This site asks a binder to solve two chemical problems at once: pairing with a run of acidic side chains on a strand, which are costly to strip of water, and covering the nonpolar residues beside them. The target is a DUF2442 domain-containing protein from Cyclobacterium, and the binder is a nanobody.

Target sequence: MSTLTDKKINRAKKVWFTEERLYVLLEDGREIGTPIEWFPKLRHASKEHLNNWRLIGGGIGIHWEGLDEDLSVNGLLK

Starting nanobody: QVQLVESGGGLVQAGGSLRLSCAVSGRTDSVLAVGWFRQAPGKEREFVAGIRRFLGTTYVADSAKGRFTISRDNAKNSVYLQMDSLKPEDTALYYCAAAFPFNVDTVGLPSAYDYWGQGTQVTVSS

Backbone model:
């Protein structure tokens, strides 16, 4: 194993939705699926608002402009 | 877990200034916002100011607008509350608190914050 002892910060690359789940693709290739009903503003948002997201903190968080809501990747991984 | 430690409280005369600091440590990559709250004896905890960690947007309670300024230093994982033109009614125990997720509609609600500091006392004499 290399001498890399840094804890990797989990960073998102992209986000997408199904009827019941929020999905996040991480930079290391893993995909996380989380029930959308955990996030009432997301659950009740239009597809247009859901798709209007951007990464913040280099992917540490995700910001939805039309909903003014932020989620952290590590907060999803609890 | 996330730990928050407040500092900078003290005794000051009315009209004076103090700068509070909130040092955030632990799993800070989960934290999206920090808020300052205060609680005077016999009163409920009230929102003073909050800041989004990455966007930098600030929120200040009406009672503090024009007098208090919140800022951040992400490199130091610290949040600051500059308090100017202090009044005796600002006397309280001041807490910082960290939130994830962040929602603008709940920024002023203590229940939206997951981790809390122990508080630093601010006393403003007349």
């Amino acid at each position: 194993m290399s001498t890399l002892t840094d804890k990797k910060i989990n960073r998102a690359k992209k986000v997408w939705f199904t009827e019941e789940r929020l999905y996040v693709l991480l930079e290391d290739g893993r995909e996380i699926g989380t029930p959308i009903e955990w996030f009432p503003k997301l659950r009740h948002a239009s597809k247009e608002h859901l798709n209007n997201w951007r990464l913040i903190g280099g992917g540490i968080g995700i910001h939805w402009e039309g909903l003014d809501e932020d989620l952290s990747v590590n907060g999803l991984l609890k | 877990q996330v730990q928050l430690v407040e500092s900078g409280g003290g005794l000051v005369q009315a009209g004076g200034s103090l700068r509070l600091s909130c040092a955030v440590s632990g799993r800070t990559d989960s934290v999206l916002a920090v808020g300052w709250f205060r609680q005077a004896p016999g009163k409920e905890r009230e929102f003073v100011a909050g800041i989004r960690r990455f966007l930098g947007t600030t929120y200040v309670a009406d009672s503090a607008k024009g007098r208090f300024t919140i800022s951040r230093d992400n490199a130091k994982n610290s949040v600051y509350l500059q308090m100017d033109s202090l009044k005796p009614e600002d006397t309280a125990l001041y807490y910082c608190a960290a939130a994830f997720p962040f929602n603008v509609d709940t920024v002023g609600l203590p229940s939206a914050y997951d981790y809390w500091g122990q508080g630093t006392q601010v006393t403003v004499s007349s």

All structures and outcomes here are computed rather than measured, so real binding may differ. Numbering runs sequentially along each chain, not by an antibody scheme. Each step makes its swaps in the template, the best binder so far, and they carry forward only if the prediction improves.

## Step 1: F54I and F100V

Binder Phe54 in CDR2 rests on target Ile56, Gly57 and Ile60, while binder Phe100 in CDR3 covers target Gly75. If both swaps are introduced, binding is predicted to weaken. Neither new residue can be placed reliably. Lost nonpolar surface may matter, but this step cannot apportion the cost.

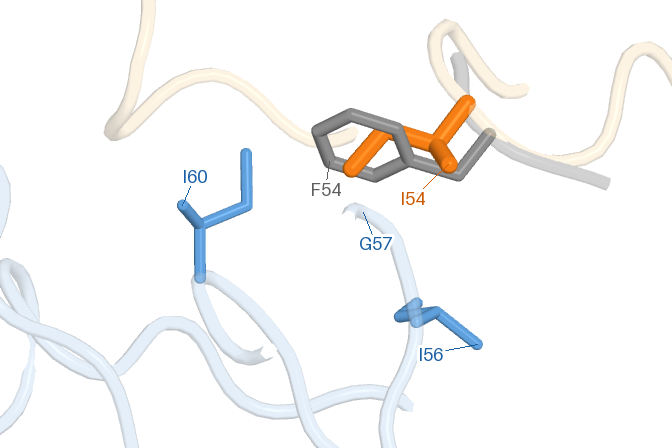
F54I beside target Ile56, Gly57 and Ile60, with the old side chain gray, the new one orange and target residues blue. Dashes in these pictures mark polar contacts in a single prediction; only those that persist from model to model count as bonds in the text.

## Step 2: F102R

Binder Phe102 in CDR3 lies against target Asp70, and their backbones share a hydrogen bond. Model output for F102R: impaired binding. The pose becomes uncertain. Although arginine complements the nearby acids in charge, the ring's packing may be worth more.

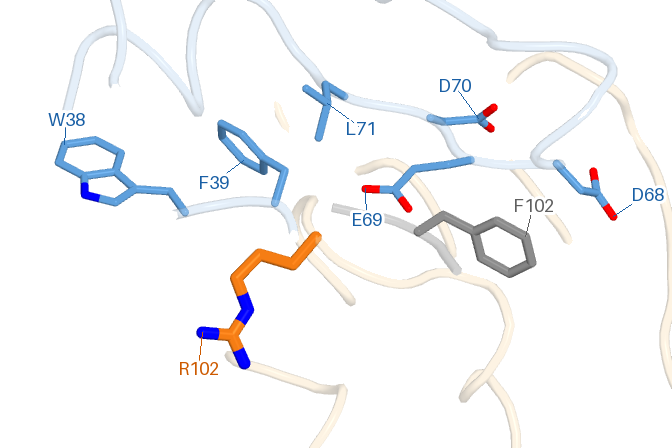
F102R, overlaid on the template's pose, near target Trp38, Phe39 and Asp70.

## Step 3: L55Y

Binder Leu55 in CDR2 leans on target His63. If L55Y goes ahead, the template is expected to remain the better binder. Tyrosine has no dependable placement, perhaps because its ring is too bulky here.

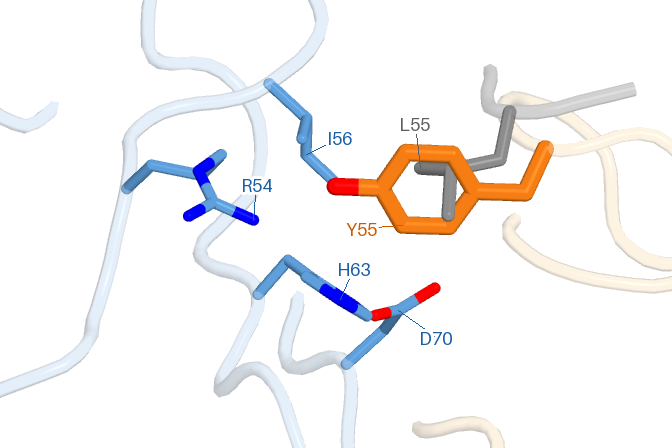
L55Y near target Arg54, Ile56, His63 and Asp70.

## Step 4: F54I

This time binder Phe54, which covers target Ile56, Gly57 and Ile60, changes alone. The computed annotation: F54I makes the nanobody bind worse. The new contacts are unresolved, but nonpolar character alone seems insufficient. A flat ring may lie over glycine better than a branched chain does.

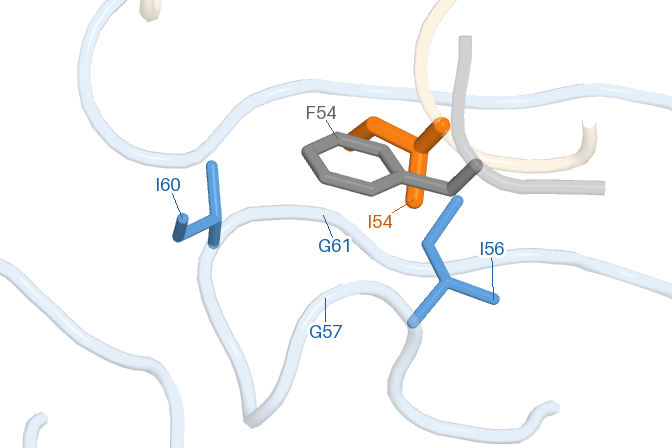
F54I with target Ile56, Gly57, Ile60 and Gly61.

## Step 5: S30V and L32R

In the binder's CDR1, Ser30 makes a backbone hydrogen bond to target Ser72, and binder Leu32 sits against target Asp70, Leu71 and Ser72. When both swaps are applied, modelled binding weakens sharply. No trustworthy pose emerges. Burying arginine's charge could be costly, though the valine may also contribute.

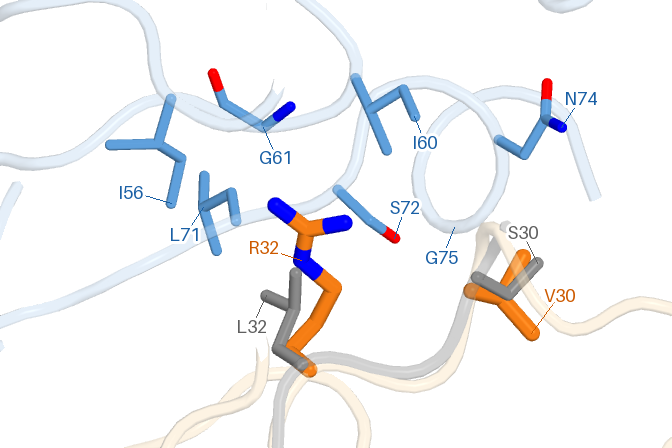
L32R and S30V, overlaid on the template's pose, near target Leu71, Ser72 and Asn74.

## Step 6: S30T and F54S

Binder Ser30 bonds through its backbone to target Ser72, and binder Phe54 covers the patch around target Ile56. With S30T and F54S, predicted binding gets worse. The geometry is uncertain. Losing the ring would fit step 4, but threonine's share is unknown.

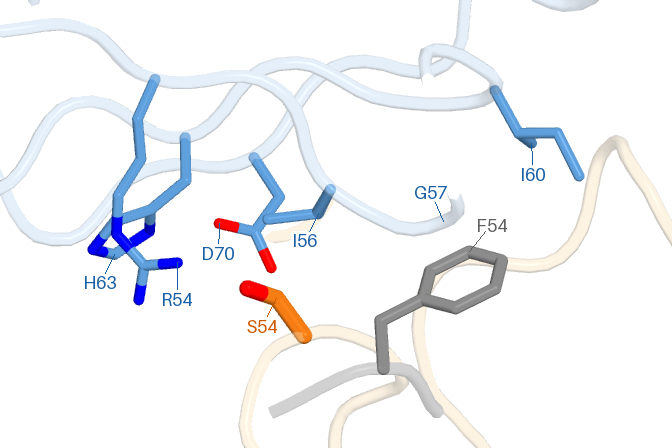
F54S, overlaid on the template's pose, near target Ile56, Gly57 and Ile60.

## Step 7: D29E and N103Q

Binder Asp29 in CDR1 hydrogen-bonds to target Asn74. Binder Asn103 in CDR3 touches target Lys41 and hydrogen-bonds to target Glu69. If both are lengthened, binding is predicted to stay about the same, so the template stands. Binder Glu29 loses its bond and only grazes target Ile60, while binder Gln103 bonds to and rests on target Glu69. Both positions may be tolerant, or the effects may cancel.

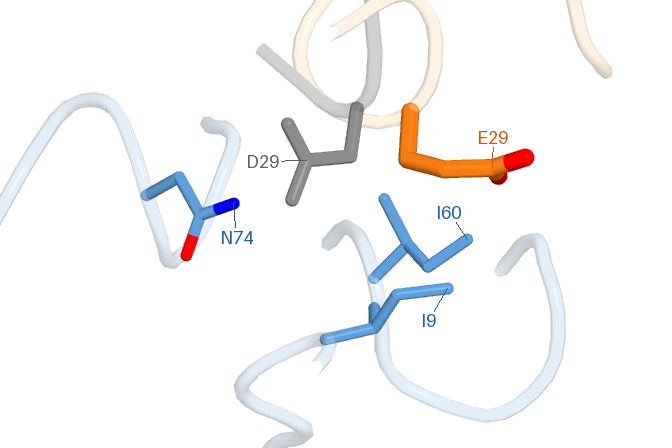
D29E near target Ile9, Ile60 and Asn74.

## Step 8: Y59D

Binder Tyr59 in CDR2 just brushes target Asp68. The model's output for Y59D is impaired binding. With no reliable pose, one plausible explanation is repulsion between the new carboxylate and the target's acidic strand.

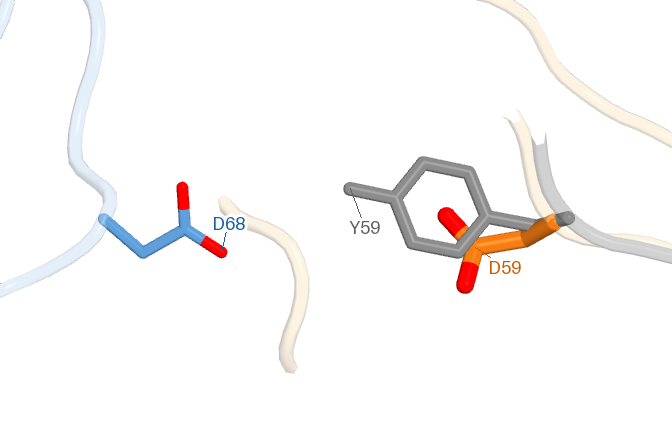
Y59D beside target Asp68.

## Step 9: R52N

Binder Arg52 in CDR2 forms salt bridges with target Asp68 and Asp70 and a hydrogen bond to target His63. If R52N goes ahead, the template is predicted to be the better binder by far. Asparagine cannot be placed with confidence. Being short and neutral, it probably leaves those acids without a partner.

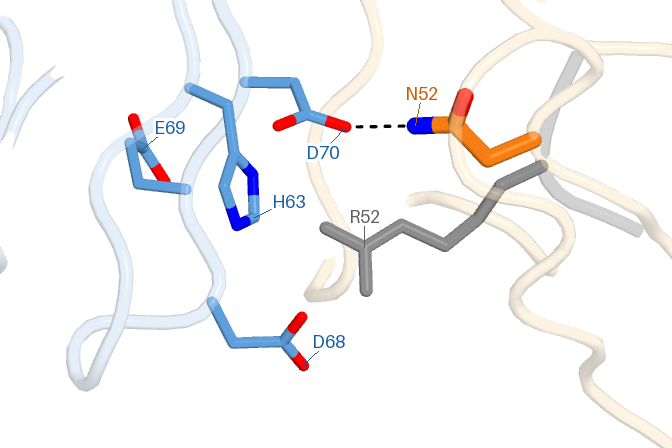
R52N with target His63, Asp68, Glu69 and Asp70.

## Step 10: L55V and D105R

Binder Leu55 contacts target His63, and binder Asp105 in CDR3 forms a salt bridge with target Lys41. The computed annotation: this pair makes the nanobody bind worse. The pose is unsettled. Arginine may repel the lysine, and valine may pack less well, but the step does not separate them.

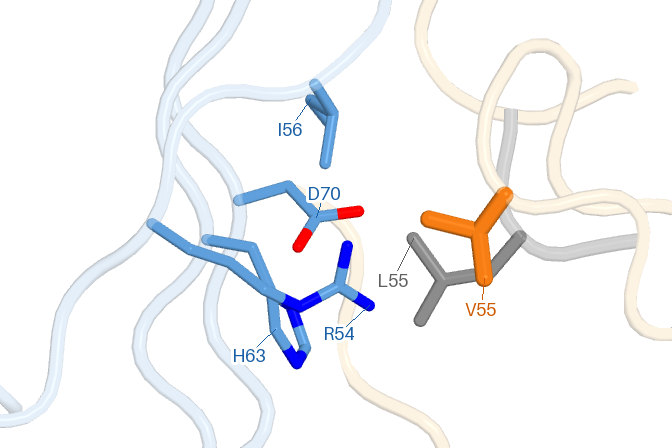
L55V near target Arg54, Ile56 and His63.

## Step 11: D29H and F102Y

Binder Asp29 bonds to target Asn74, while binder Phe102 pairs with target Asp70 through backbone bonding and packing. When D29H and F102Y are applied, contact with the target is expected to weaken. No credible geometry is available to explain the loss or assign it to either swap.

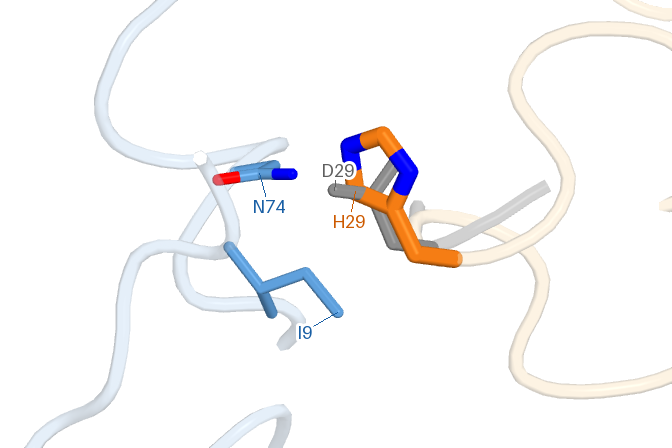
D29H near target Ile9 and Asn74.

## Step 12: L32I

Binder Leu32 lies across target Asp70, Leu71 and Ser72. When it comes to L32I, predicted binding gets much better, and this variant becomes the template.

Isoleucine touches the same residues, but hydrogen bonds appear elsewhere: from binder Arg27 and Ser30 to target Asn74, and from binder Asn103 to the backbone of target Leu67. Moving the branch closer to the backbone preserves size and nonpolar character, and may seat the loops better along the strand.

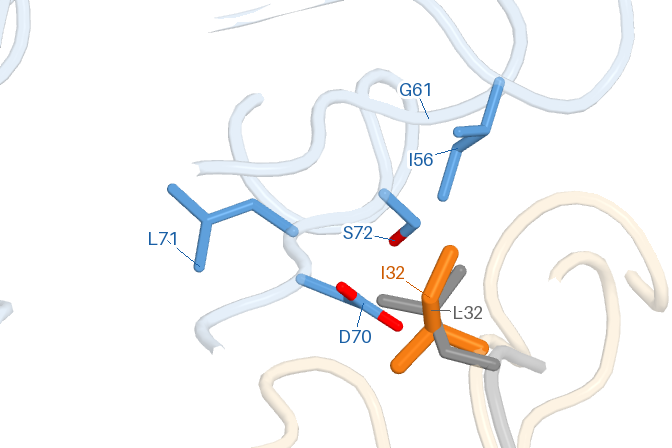
L32I against target Asp70, Leu71 and Ser72.

## Step 13: F100V

In the new template, binder Phe100 reaches target Phe39, Gly75, Leu76 and Lys78. If F100V is introduced, binding is predicted to weaken. Valine keeps only target Gly75, and binder Arg27 and Ser30 lose their bonds to target Asn74. Valine may be too small to support this edge of the interface.

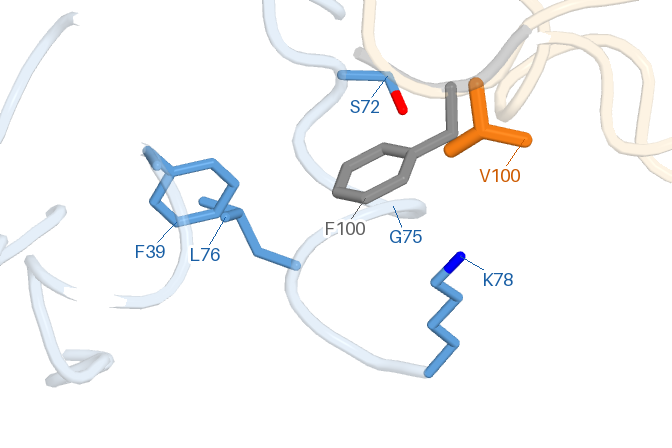
F100V among target Phe39, Gly75, Leu76 and Lys78.

## Step 14: L55V

Binder Leu55, still against target His63, now changes alone. Model output for L55V: impaired binding. Valine retains that contact, and binder Arg27 gains a bond to the backbone of target Lys8, but binder Asn103 loses its bonds to the backbones of target Leu67 and Asp68. The shorter side chain may shift how the nanobody sits.

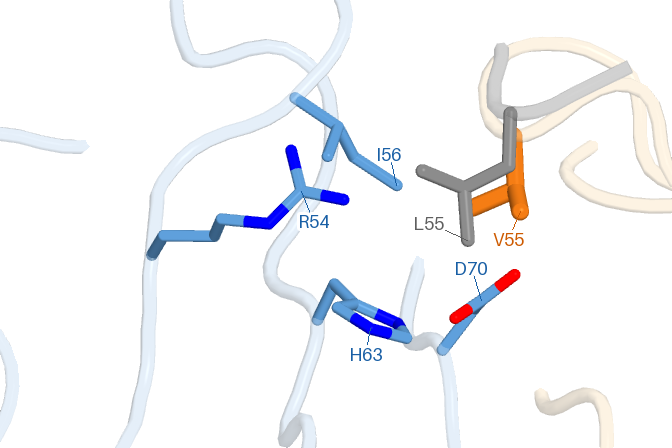
L55V with target Arg54, Ile56, His63 and Asp70.

## Step 15: F102N

Binder Phe102 still rests on target Asp70, with their backbones hydrogen-bonded. If F102N goes ahead, the template is expected to remain much the better binder. The variant has no dependable pose. Asparagine could in principle make the same backbone bond, so this result and step 2 suggest that the ring helps hold the pairing in place.

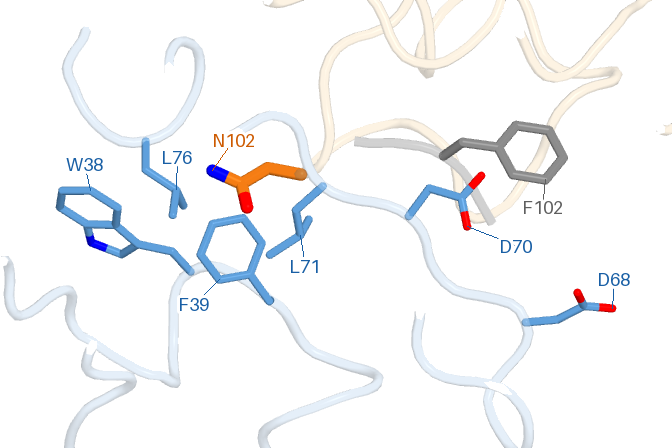
F102N, overlaid on the template's pose, near target Trp38, Phe39 and Asp70.

## Step 16: P101V

Binder Pro101 in CDR3 only skims target Glu69, Asp70 and Leu71. The computed annotation: P101V makes the nanobody bind better, and it joins L32I in the template.

Valine settles against target Phe39 and Glu69. Binder Asp114 gains a salt bridge with target Lys78, while binder Asn103 loses its bonds to the backbones of target Leu67 and Asp68. Fuller packing, or release from proline's backbone constraint, may outweigh those losses.

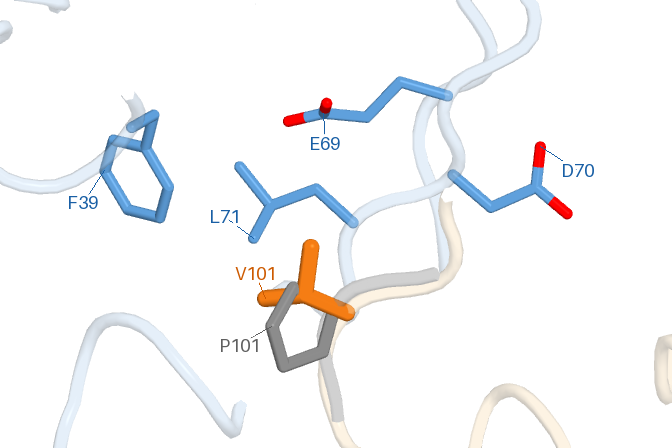
P101V near target Phe39, Glu69, Asp70 and Leu71.

## Step 17: D29Q and F100I

Binder Asp29 touches target Ile9 and bonds to target Asn74. Binder Phe100 contacts target Gly75 and Lys78 and pairs backbones with target Ser72. When both swaps are applied, binding is expected to strengthen, and both enter the template.

Binder Gln29 lies against target Ile9 and Asn74 and makes a backbone hydrogen bond to target Ser72. Binder Ile100 keeps the backbone pairing and the contact with target Gly75. Binder Asn103 regains its bond to target Leu67 and binder Asp105 packs against target Lys41, though the salt bridge to target Lys78 disappears. Isoleucine may supply bulk that valine lacks in step 13, but neither swap can be credited separately.

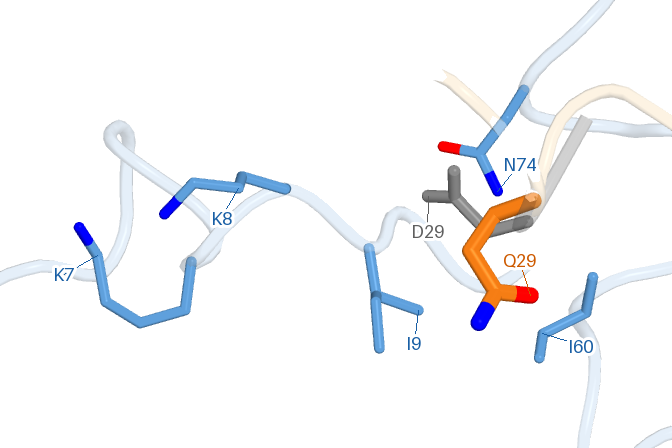
D29Q near target Ile9, Ile60 and Asn74.

## What the predictions favor

The best design carries D29Q, L32I, F100I and P101V. It is predicted to bind far better than the starting nanobody, and its interface is modelled with confidence.

Final nanobody: QVQLVESGGGLVQAGGSLRLSCAVSGRTQSVIAVGWFRQAPGKEREFVAGIRRFLGTTYVADSAKGRFTISRDNAKNSVYLQMDSLKPEDTALYYCAAAIVFNVDTVGLPSAYDYWGQGTQVTVSS

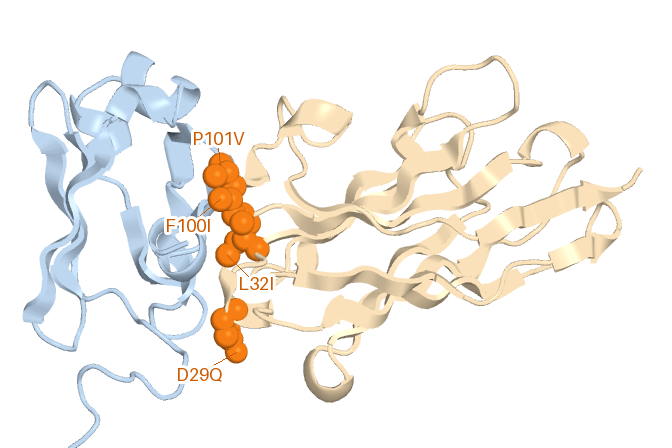
The whole final complex, with the target pale blue, the binder pale orange and side chains that differ from the start as orange spheres.

The predictions favor a binder that pairs its CDR3 backbone, at positions 100 and 102, with target Ser72 and Asp70, and surrounds that pairing with well-fitted nonpolar side chains. On the binder, Ile32 gives the largest single gain, Val101 adds to it, and Phe102 beats the replacements tried. Binder Ile100 and Gln29 are supported only as a pair.

In CDR2, the predictions favor binder Arg52 facing target Asp68 and Asp70, binder Phe54 over the target's isoleucine patch, and binder Leu55 against target His63. Binder Asp105 is a sensible partner for target Lys41, although it is never changed alone.

The predictions argue most strongly against asparagine at binder position 52 or 102, and against S30V with L32R. They also disfavor isoleucine at 54, valine or tyrosine at 55, valine at 100, and aspartate at 59 beside the target's acidic strand.